Target, the bacterial ribonuclease VapC: MKKFVLDCSVSAAWRLKDEHSEKAQVALKALSNAEAIVPSLWAVEMALVAERKGRIKPADAAREVELILKLPIAMAPEDNRTTLEDTRRVGPEHGLSAYDACYLALALRTGLPLATLDKVLTRAARSCGVQLL
Starting binder, an antibody Fv with heavy chain H and light chain L: VH: EVQLQESGPSLVKPSQTLSLTCSVTGDSMYYNLWSWIRKFPGNKLEYMGYISYDGNPAYHPSLKSRISITRDTSKNQYYLQLNSVTTEDTATYYCASNTEKVWGAGTTVTVSS VL: DIVLTQSPATLSVTPGDSVSLSCRASQSIDILLHWYQQKSHESPRLLIKYASELHSGIPSRFSGSGSGTDFTLSINSVETEDFGMYFCQQFYSFVITFGGGTKLEIK

This is the structural model for those sequences.
């Protein structure tokens, strides 16, 4: 089964944001024959996005979260010590938040393609040789 | 600070397999893409491919049929195998850390009868 | 593959001269280009990141500019330690490629 690392910016664009993204739709279509891999913090980020939507349209936010949770998205096994150390080192070098650095570190660990809409994370991934979806 | 050092034979006969080792020492990031790059006579550089910490390789399409990159995390080493070499594979071979942008000193391999 | 064409192939100068080295890409690569220096019998050394960002520890006489297809590495007042090979590298494509290099040599 094909796999790719999924950044919150992509999954949020599917259902929880009021903007269309062709790049996000490519990643969504890829899930028909692939599995998305995420760091544990992905769920926290998605909760924050859904909370923002829920302040405007609570029922829509709850429904959209339920639909996303049915997709083939799996949390990657993590070694907290190694992940923390490499994330802290990768982040500052590329101007990444700790959140974005976790996605890059996961892509580096696995060698899997990364799906993201974030320009800074895209630039960092390319610099490190990570394939973009 | 990370250090990388290539090792292996300096002379390989045509049709044989070129095998090189990269030893990683110092303060390195565990989650990284570990790559092989070669420099031909005339200074042309070719990015050959990499391996991830989890052991997933990726290769330049032109080499895919005869290249293999593997690793042993317990030894902090990764390896290049290039099958069916010809004199056109004569080059200086470097290992490199993609995230840290650090290269080894290189090892020159001559393919000759 | 994205082809990077460096010019000139060789540049002969006297220490103290200021020089510019060119790297041209076969398609737009935004700012996704690094510059490396390689002296004889040494590892390549990263000089410039993302076309224009000076890497830590690199002297300020080095600078980079450009975006899209045309990029320039400039050395203000060349010093004797600057002689050697200079390579550009693109990382816009998953298939990373390098320029053919410019040899900076003493006149």
């Amino acid at each position: 089964m094909k796999k790719f690392v999924l950044d919150c910016s992509v999954s949020a664009a599917w259902r929880l944001k009021d903007e269309h993204s062709e790049k996000a739709q490519v990643a969504l279509k890829a899930l028909s024959n692939a599995e998305a891999i995420v760091p544990s913090l992905w769920a926290v980020e998605m909760a924050l996005v859904a909370e923002r939507k829920g302040r405007i349209k609570p029922a829509d936010a709850a429904r959209e979260v339920e639909l996303i949770l049915k997709l083939p998205i799996a949390m990657a096994p993590e070694d907290n010590r190694t992940t923390l150390e490499d994330t802290r080192r990768v982040g500052p070098e590329h101007g990444l938040s700790a959140y974005d650095a976790c996605y890059l570190a996961l892509a580096l660990r696995t060698g899997l393609p990364l799906a993201t809409l974030d320009k800074v994370l895209t630039r960092a991934a390319r610099s490190c040789g990570v394939q973009l979806l | 600070e990370v250090q990388l050092q290539e090792s292996g034979p300096s002379l390989v006969k045509p049709s044989q397999t070129l095998s090189l080792t990269c030893s990683v020492t110092g303060d390195s990031m565990y989650y990284n893409l570990w790559s092989w790059i070669r420099k031909f006579p005339g200074n042309k550089l070719e990015y050959m491919g990499y391996i991830s910490y989890d052991g997933n390789p990726a290769y330049h399409p032109s080499l895919k049929s005869r290249i293999s990159i593997t690793r042993d995390t317990s030894k902090n080493q990764y390896y290049l195998q290039l099958n069916s070499v010809t004199t056109e594979d004569t080059a200086t071979y470097y290992c490199a850390s993609n995230t840290e942008k650090v290269w080894g000193a290189g090892t020159t391999v001559t393919v000759s009868s | 593959d994205i082809v990077l064409t460096q010019s000139p192939a060789t540049l002969s100068v006297t220490p103290g001269d200021s020089v510019s080295l060119s790297c041209r890409a076969s398609q737009s690569i935004d700012i996704l280009l690094h510059w490396y220096q390689q002296k004889s019998h040494e590892s390549p050394r990263l000089l410039i990141k993302y076309a224009s960002e000076l890497h830590s520890g690199i002297p300020s006489r080095f600078s980079g500019s450009g975006s899209g297809t045309d990029f320039t590495l400039s050395i203000n007042s060349v010093e004797t330690e600057d002689f050697g090979m200079y390579f550009c590298q693109q990382f816009y494509s998953f298939v990373i490629t390098f320029g053919g290099g410019t040899k900076l040599e003493i006149k």

VapC proteins are the toxin halves of bacterial toxin–antitoxin pairs. The binder sits over target helices and the loops beside them, a surface rich in arginine (target Arg89, Arg109, Arg123 and Arg126) with acids at target Asp86 and Glu93. The heavy chain covers the region around Arg89, Arg109 and Thr110; the light chain lies nearer Arg123, Arg126 and Gln131. Prefixes H: and L: always mark binder residues, numbered sequentially along each chain. No measured affinity supports any answer below: structures and outcomes alike are computed. The parent sequence is at first the starting binder, and a mutant replaces it only when predicted to bind better.

L:Leu32, in CDR-L1, rests against target Arg123. Would you expect L:Leu32 to Ala to destabilise the binder–target complex?

Result: No, the complex is predicted to be more stable, and this mutant becomes the parent sequence. L:Ala32 has no steady target contact, and H:Thr99 loses its packing against target Leu108 and Cys128. Those contacts do not explain the gain; perhaps a greasy side chain beside a charged arginine was worth little.

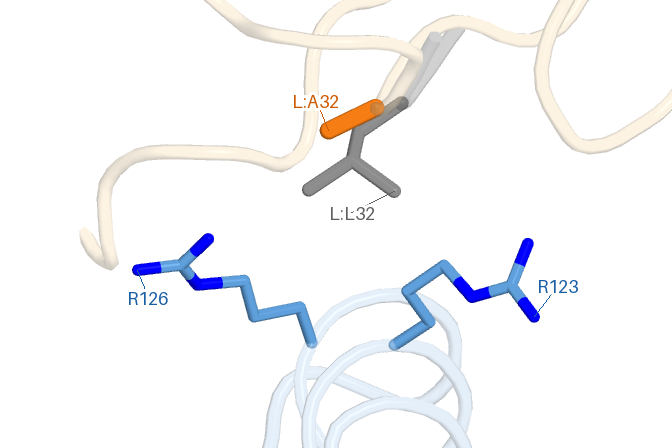
Close-up of L:Leu32 to Ala, with the old side chain in gray, the new one in orange, and target Arg123 and Arg126 in blue. In every panel, a dashed line is a polar contact in that particular model; the description keeps to bonds found in a majority of the models.

In CDR-H1, H:Asp27 forms a salt bridge with target Arg89, while H:Asn32 makes only slight contact with target Leu108. Determine whether the mutant with H:Asp27 to Gln and H:Asn32 to Trp retains, exceeds, or falls short of the parent sequence's predicted binding.

Result: It falls far short, by prediction. The model cannot place this mutant reliably, so no new contacts can be read. Neutral Gln cannot keep the salt bridge, which may matter, but the pair does not show which change does the harm.

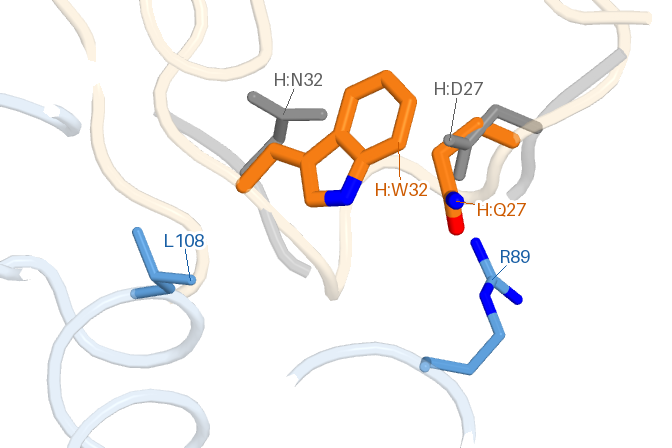
Close-up of H:Asp27 to Gln and H:Asn32 to Trp, laid onto the earlier design's pose, with target Arg89 and Leu108.

Now take one of those changes alone. H:Asp27 again starts with its salt bridge to target Arg89. If we introduce H:Asp27 to Gln, should we expect the binder to improve?

Result: No, a large decline is predicted. Again the complex has no reliable placement. This change is enough by itself to cause a severe predicted loss, probably because Gln has no negative charge to offer the arginine. What Trp does at H:32 remains unknown.

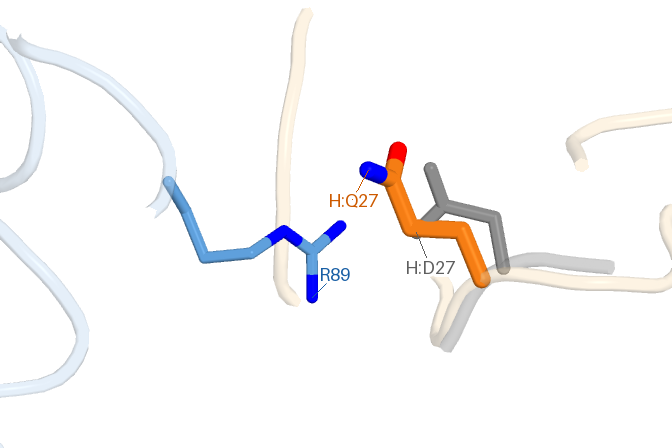
Close-up of H:Asp27 to Gln, laid onto the earlier design's pose, with target Arg89.

H:Tyr50, in CDR-H2, lightly meets target Gly111 and Gly129. L:Phe91, in CDR-L3, lies against target Arg126 and Ser127. Following H:Tyr50 to His and L:Phe91 to Leu, how does the binder compare with the parent sequence in its predicted binding?

Result: It is predicted to bind much worse. The model gives no trustworthy arrangement, so the new side chains' contacts are unknown. Both changes remove an aromatic ring of the original kind, one for a smaller polar ring and one for an aliphatic chain; either could be responsible.

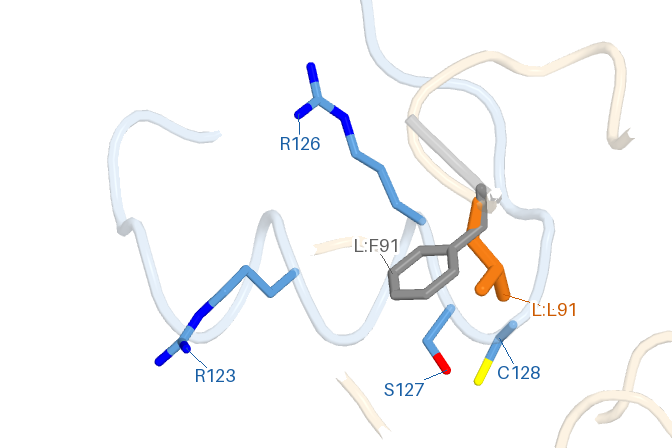
Close-up of L:Phe91 to Leu, laid onto the earlier design's pose, with target Arg123, Arg126, Ser127 and Cys128.

H:Tyr31, in CDR-H1, packs among target Glu85, Asp86, Arg89, Val90 and Ala105, and hydrogen-bonds to both the backbone and side chain of Asp86. H:Lys101, in CDR-H3, lies against target Ser127 and hydrogen-bonds to its backbone and side chain. After H:Tyr31 to Asn and H:Lys101 to Asn, does predicted binding to the target go down?

Result: Yes, it is predicted to go down. The binder adopts a different pose, in which H:Asn31 only grazes target Lys2 and H:Asn101 has no steady contact. Asn is smaller than either original residue, which may leave both anchors short, but their separate effects are unresolved.

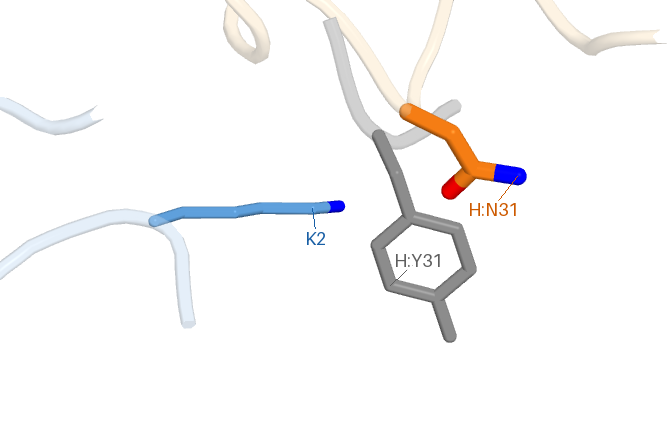
Close-up of H:Tyr31 to Asn, with the old binder laid onto the new pose, and target Lys2.

H:Asn32 has slight contact with target Leu108. Classify the effect of H:Asn32 to Val on predicted binding as increased, decreased, or unchanged.

Result: Decreased, and by a large margin in the prediction. No dependable pose emerges. So slight a contact does not explain so large a loss; one possibility is that this position needs a polar side chain, which Val lacks.

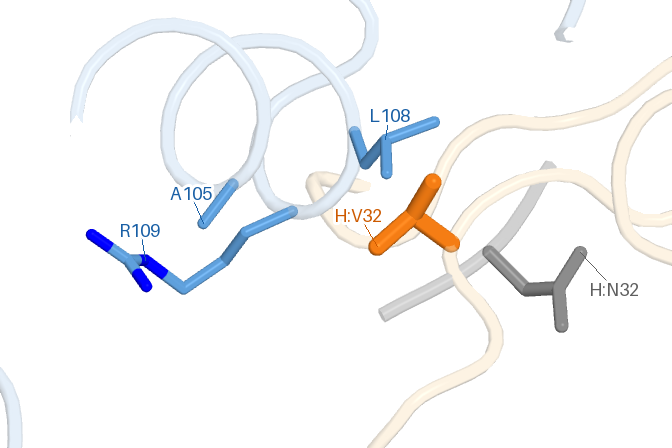
Close-up of H:Asn32 to Val, laid onto the earlier design's pose, with target Ala105, Leu108 and Arg109.

H:Tyr30, in CDR-H1, packs against target Arg109 and hydrogen-bonds to it. Would you expect H:Tyr30 to Thr to destabilise the binder–target complex?

Result: Yes, the complex is predicted to be strongly destabilised. Its modelled placement is unreliable. Thr keeps a hydroxyl but loses the large aromatic ring, so the likely loss is the broad surface beside the arginine.

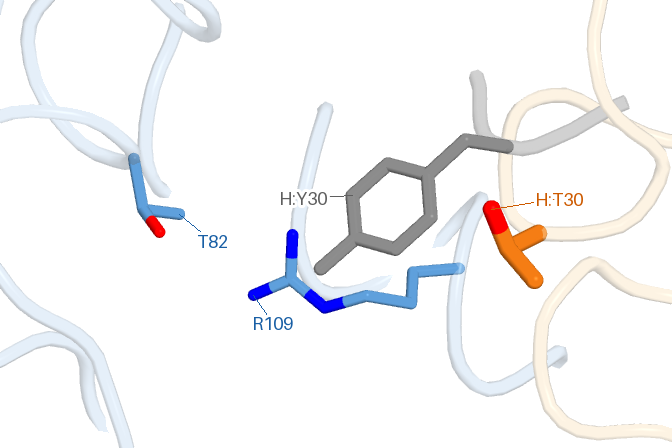
Close-up of H:Tyr30 to Thr, laid onto the earlier design's pose, with target Thr82 and Arg109.

H:Tyr31 has the broad contacts around target Asp86 described above, and L:Phe91 lies against target Arg126 and Ser127. Determine whether the mutant with H:Tyr31 to Leu and L:Phe91 to Arg retains, exceeds, or falls short of the parent sequence's predicted binding.

Result: It falls far short in the prediction. The pose shifts: H:Leu31 has no steady contact, and L:Arg91 only brushes target Cys128. H:Leu33 loses target Gly129, and H:Asn98 loses its hydrogen bond and packing at Cys128. Bringing a positive charge towards target Arg126 may be part of the problem, though the pair leaves this open.

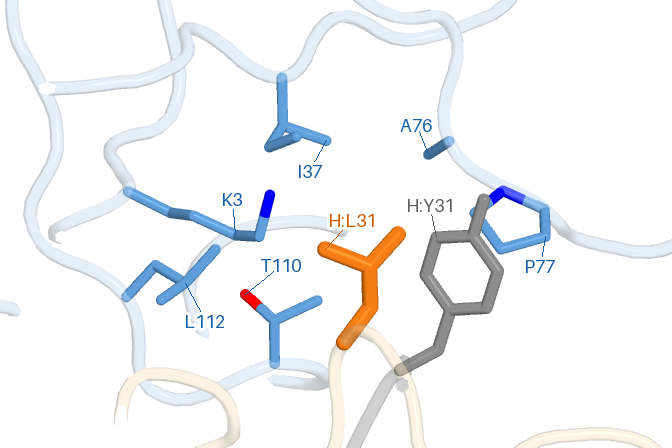
Close-up of H:Tyr31 to Leu, with the old binder laid onto the new pose, and target Lys3, Ile37, Ala76, Pro77, Thr110 and Leu112.

H:Tyr30 packs against and hydrogen-bonds to target Arg109. L:Lys49, a framework residue, lightly meets target Glu93. If we introduce H:Tyr30 to Glu and L:Lys49 to Ala, should we expect the binder to improve?

Result: No, expect a large predicted decline. The mutant's contacts cannot be read with confidence. Glu could in principle attract Arg109, but it lacks Tyr's aromatic ring, and that may be the greater loss. The part played by L:Lys49 is not isolated.

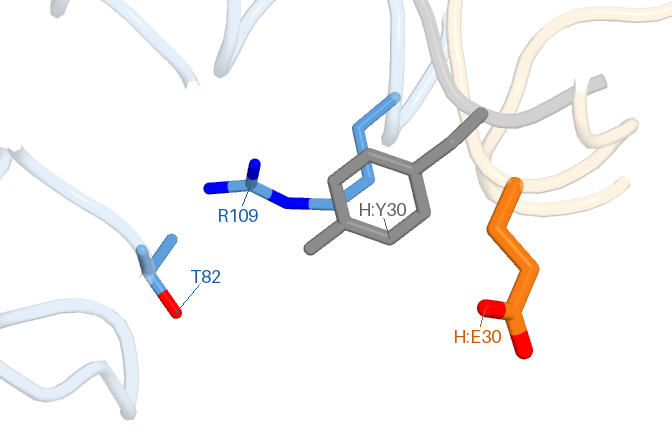
Close-up of H:Tyr30 to Glu, laid onto the earlier design's pose, with target Thr82 and Arg109.

H:Tyr53, in CDR-H2, makes light contact with target Leu108 and Arg109. L:Phe94, in CDR-L3, packs against target Gln131. Following H:Tyr53 to Arg and L:Phe94 to His, how does the binder compare with the parent sequence in its predicted binding?

Result: It is predicted to bind much worse. H:Arg53 lightly meets target Arg109, and L:His94 still lies against Gln131. Placing one arginine near another may be unfavourable, but these small contact differences do not fully explain the drop.

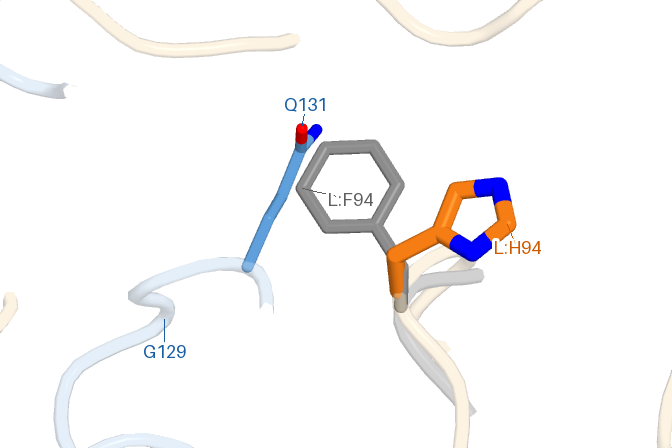
Close-up of L:Phe94 to His, with target Gly129 and Gln131.

H:Tyr31 still has its wide contacts and hydrogen bonds at target Asp86. H:Asp54, in CDR-H2, packs against target Arg109 and Thr110, with a backbone-to-backbone hydrogen bond to Arg109. After H:Tyr31 to Ile and H:Asp54 to Glu, does predicted binding to the target go down?

Result: No, it is predicted to stay about level, so the parent sequence is kept. H:Ile31 packs against target Asp86, Ala105, Leu108 and Arg109 without the hydrogen bonds. H:Glu54 keeps the earlier contacts and adds a salt bridge with Arg109. That opposite-charge pairing may offset what Ile gives up.

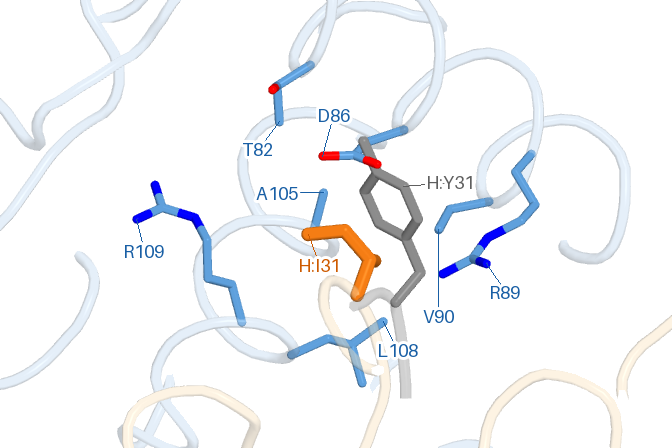
Close-up of H:Tyr31 to Ile, with target Thr82, Asp86, Arg89, Val90, Ala105, Leu108 and Arg109.

H:Asn32 slightly touches target Leu108, and L:Tyr50, in CDR-L2, packs against target Arg123 and Ser127. Classify the effect of H:Asn32 to Tyr and L:Tyr50 to Thr on predicted binding as increased, decreased, or unchanged.

Result: Decreased, with a large predicted loss. The model settles on no credible placement. Thr is too small to replace Tyr's surface beside Arg123, while Tyr adds bulk at H:32; the two effects cannot be separated.

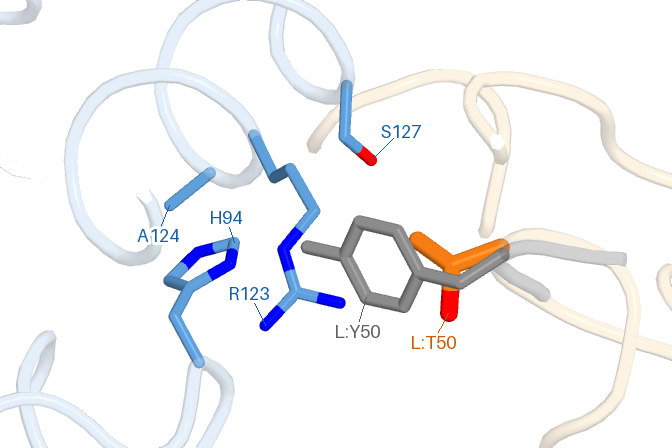
Close-up of L:Tyr50 to Thr, laid onto the earlier design's pose, with target His94, Arg123, Ala124 and Ser127.

H:Tyr31 has the same contacts centred on target Asp86. H:Thr99, in CDR-H3, lightly meets target Glu93, His94, Leu108 and Cys128. Would you expect H:Tyr31 to Thr and H:Thr99 to Arg to destabilise the binder–target complex?

Result: No, the complex is predicted to be more stable, and both changes pass into the new parent sequence. H:Thr31 keeps a hydrogen bond to Asp86 and packs against Asp86, Ala105 and Leu108. H:Arg99 packs against Glu93 and Leu108 and forms a salt bridge with Glu93, despite lying near the like-charged target Arg89. The new salt bridge is a plausible source of the gain, but the changes came together.

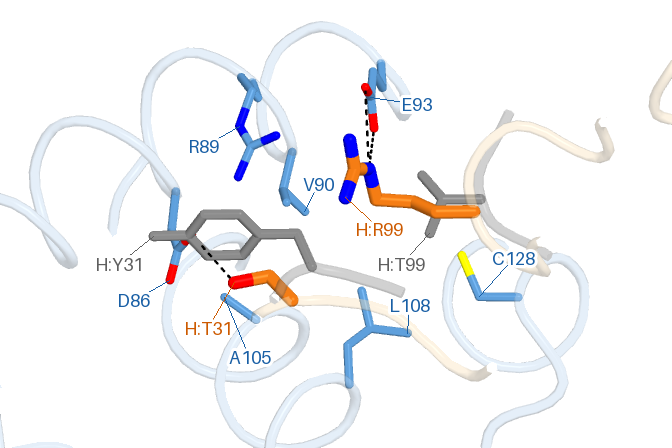
Close-up of H:Tyr31 to Thr and H:Thr99 to Arg, with target Asp86, Arg89, Val90, Glu93, Ala105, Leu108 and Cys128.

H:Arg99 now holds that salt bridge with target Glu93 and packs against Leu108, with target Arg89 nearby. Determine whether the H:Arg99 to Tyr mutant retains, exceeds, or falls short of the parent sequence's predicted binding.

Result: It falls far short, by prediction. No reliable pose is available. Tyr is large but lacks arginine's positive charge, so it cannot keep the salt bridge with Glu93; that is the likeliest reason.

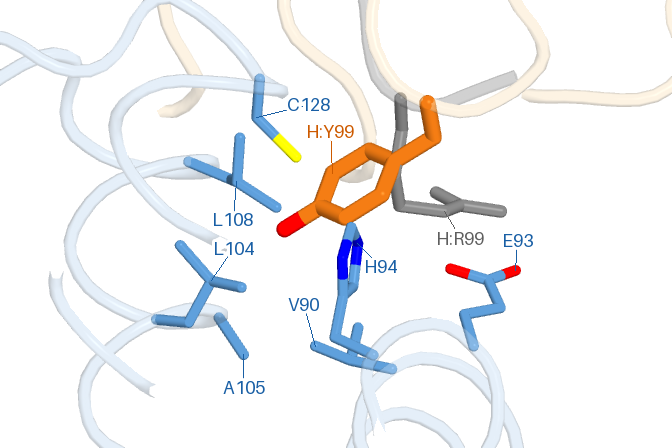
Close-up of H:Arg99 to Tyr, laid onto the earlier design's pose, with target Val90, Glu93, His94, Leu104, Ala105, Leu108 and Cys128.

In this new parent sequence, H:Tyr30 packs against target Thr82 and Arg109 and hydrogen-bonds to Arg109. If we introduce H:Tyr30 to Thr here, should we expect the binder to improve?

Result: No, a large decline is predicted, as in the earlier parent sequence. Once more the model cannot settle the complex. The repeated loss fits a need for Tyr's larger aromatic surface.

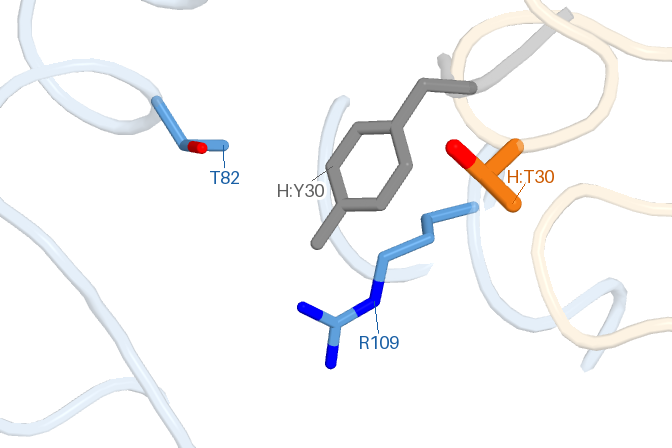
Close-up of H:Tyr30 to Thr, laid onto the earlier design's pose, with target Thr82 and Arg109.

H:Thr31 hydrogen-bonds to target Asp86 and packs against Asp86, Ala105 and Leu108. L:Phe91 lies against target Arg126 and Ser127. Following H:Thr31 to Tyr and L:Phe91 to Ile, how does the binder compare with the parent sequence in its predicted binding?

Result: It is predicted to bind comparably, and the parent sequence stays. H:Tyr31 keeps the Asp86 hydrogen bond and packs against Asp86, Arg89, Val90 and Ala105; L:Ile91 still covers Arg126 and Ser127. Elsewhere, H:Tyr50 gains a hydrogen bond to the backbone of target Gly111 and H:Arg99 reaches Cys128, while H:Tyr30 loses Thr82 and L:His34 loses its hydrogen bond to Ser127. These gains and losses may roughly cancel.

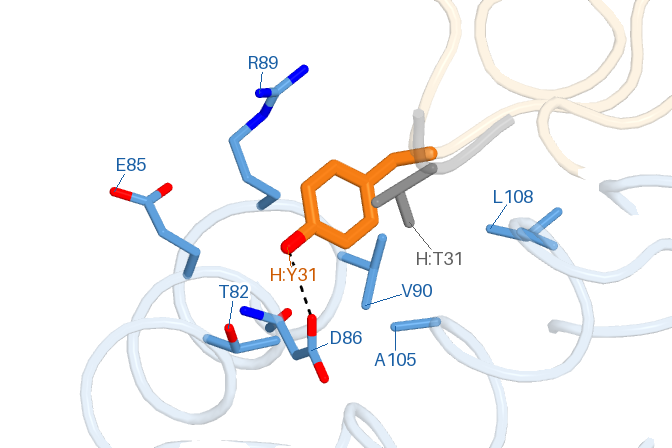
Close-up of H:Thr31 to Tyr, with target Thr82, Glu85, Asp86, Arg89, Val90, Ala105 and Leu108.

In CDR-H2, the side chains of H:Ser52 and H:Asn56 each hydrogen-bond to the backbone of target Thr110, and H:Ser52 also packs against that residue. After H:Ser52 to Leu and H:Asn56 to Ser, does predicted binding to the target go down?

Result: Yes, it is predicted to go down sharply. The mutant has no dependable placement. Leu's side chain cannot form hydrogen bonds, and Ser is shorter than Asn, so the hold on Thr110 is probably weakened; the share of each change is unknown.

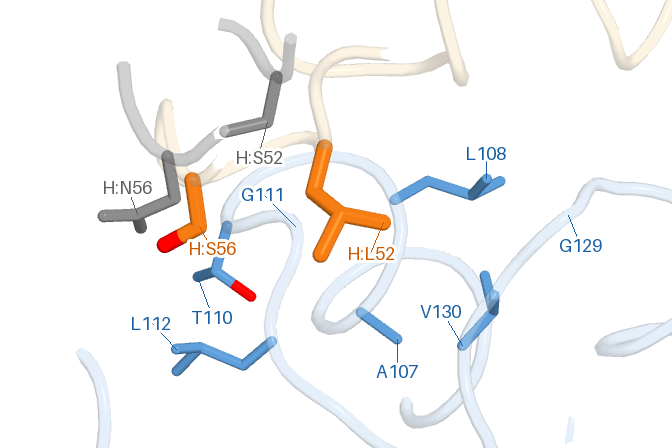
Close-up of H:Ser52 to Leu and H:Asn56 to Ser, laid onto the earlier design's pose, with target Ala107, Leu108, Thr110, Gly111, Leu112, Gly129 and Val130.

The best predicted binder is therefore the last parent sequence, which carries L:Leu32 to Ala, H:Tyr31 to Thr and H:Thr99 to Arg.

Final binder, heavy and light chains: VH: EVQLQESGPSLVKPSQTLSLTCSVTGDSMYTNLWSWIRKFPGNKLEYMGYISYDGNPAYHPSLKSRISITRDTSKNQYYLQLNSVTTEDTATYYCASNREKVWGAGTTVTVSS VL: DIVLTQSPATLSVTPGDSVSLSCRASQSIDIALHWYQQKSHESPRLLIKYASELHSGIPSRFSGSGSGTDFTLSINSVETEDFGMYFCQQFYSFVITFGGGTKLEIK

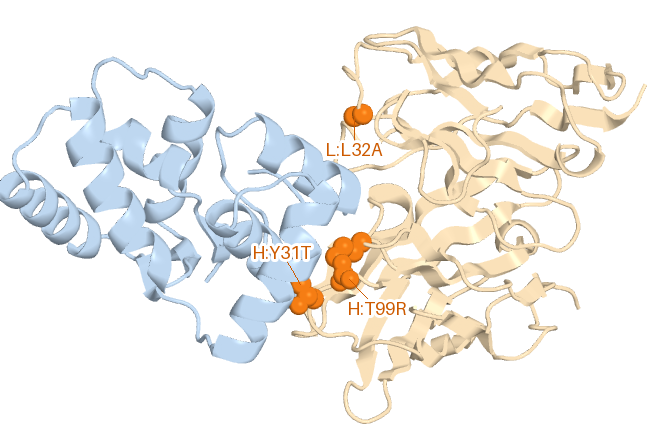
The whole final complex, with the target in pale blue, the binder in pale orange, and the side chains that differ from the start as orange spheres.

What does this target want from a binder? The predictions favor charges matched to its own. H:27 should stay acidic opposite target Arg89, since Gln alone is predicted to be very costly. H:54 appears to accept Asp or Glu near Arg109, although Glu was tried only alongside another change. At H:99, Arg suits target Glu93, and replacing it with Tyr is predicted to be severely harmful.

Keep Tyr at H:30, beside Arg109: Thr fails by prediction in two parent sequences, and Glu fails in a pair. Keep Asn at H:32, where Val alone is predicted to be very damaging for reasons the contacts do not show. H:31 is more adaptable. Thr, Tyr and Ile all appear in well-predicted binders, and Thr or Tyr can hydrogen-bond to Asp86, but no change there was tested alone.

Polar side chains at H:52 and H:56 are the safer choice for holding the backbone of Thr110. On the light chain, small Ala is favored at L:32, and L:91 seems to tolerate Phe or Ile against Arg126 and Ser127. Be wary of adding Arg at L:91 or H:53, close to target arginines, though both warnings come from paired changes.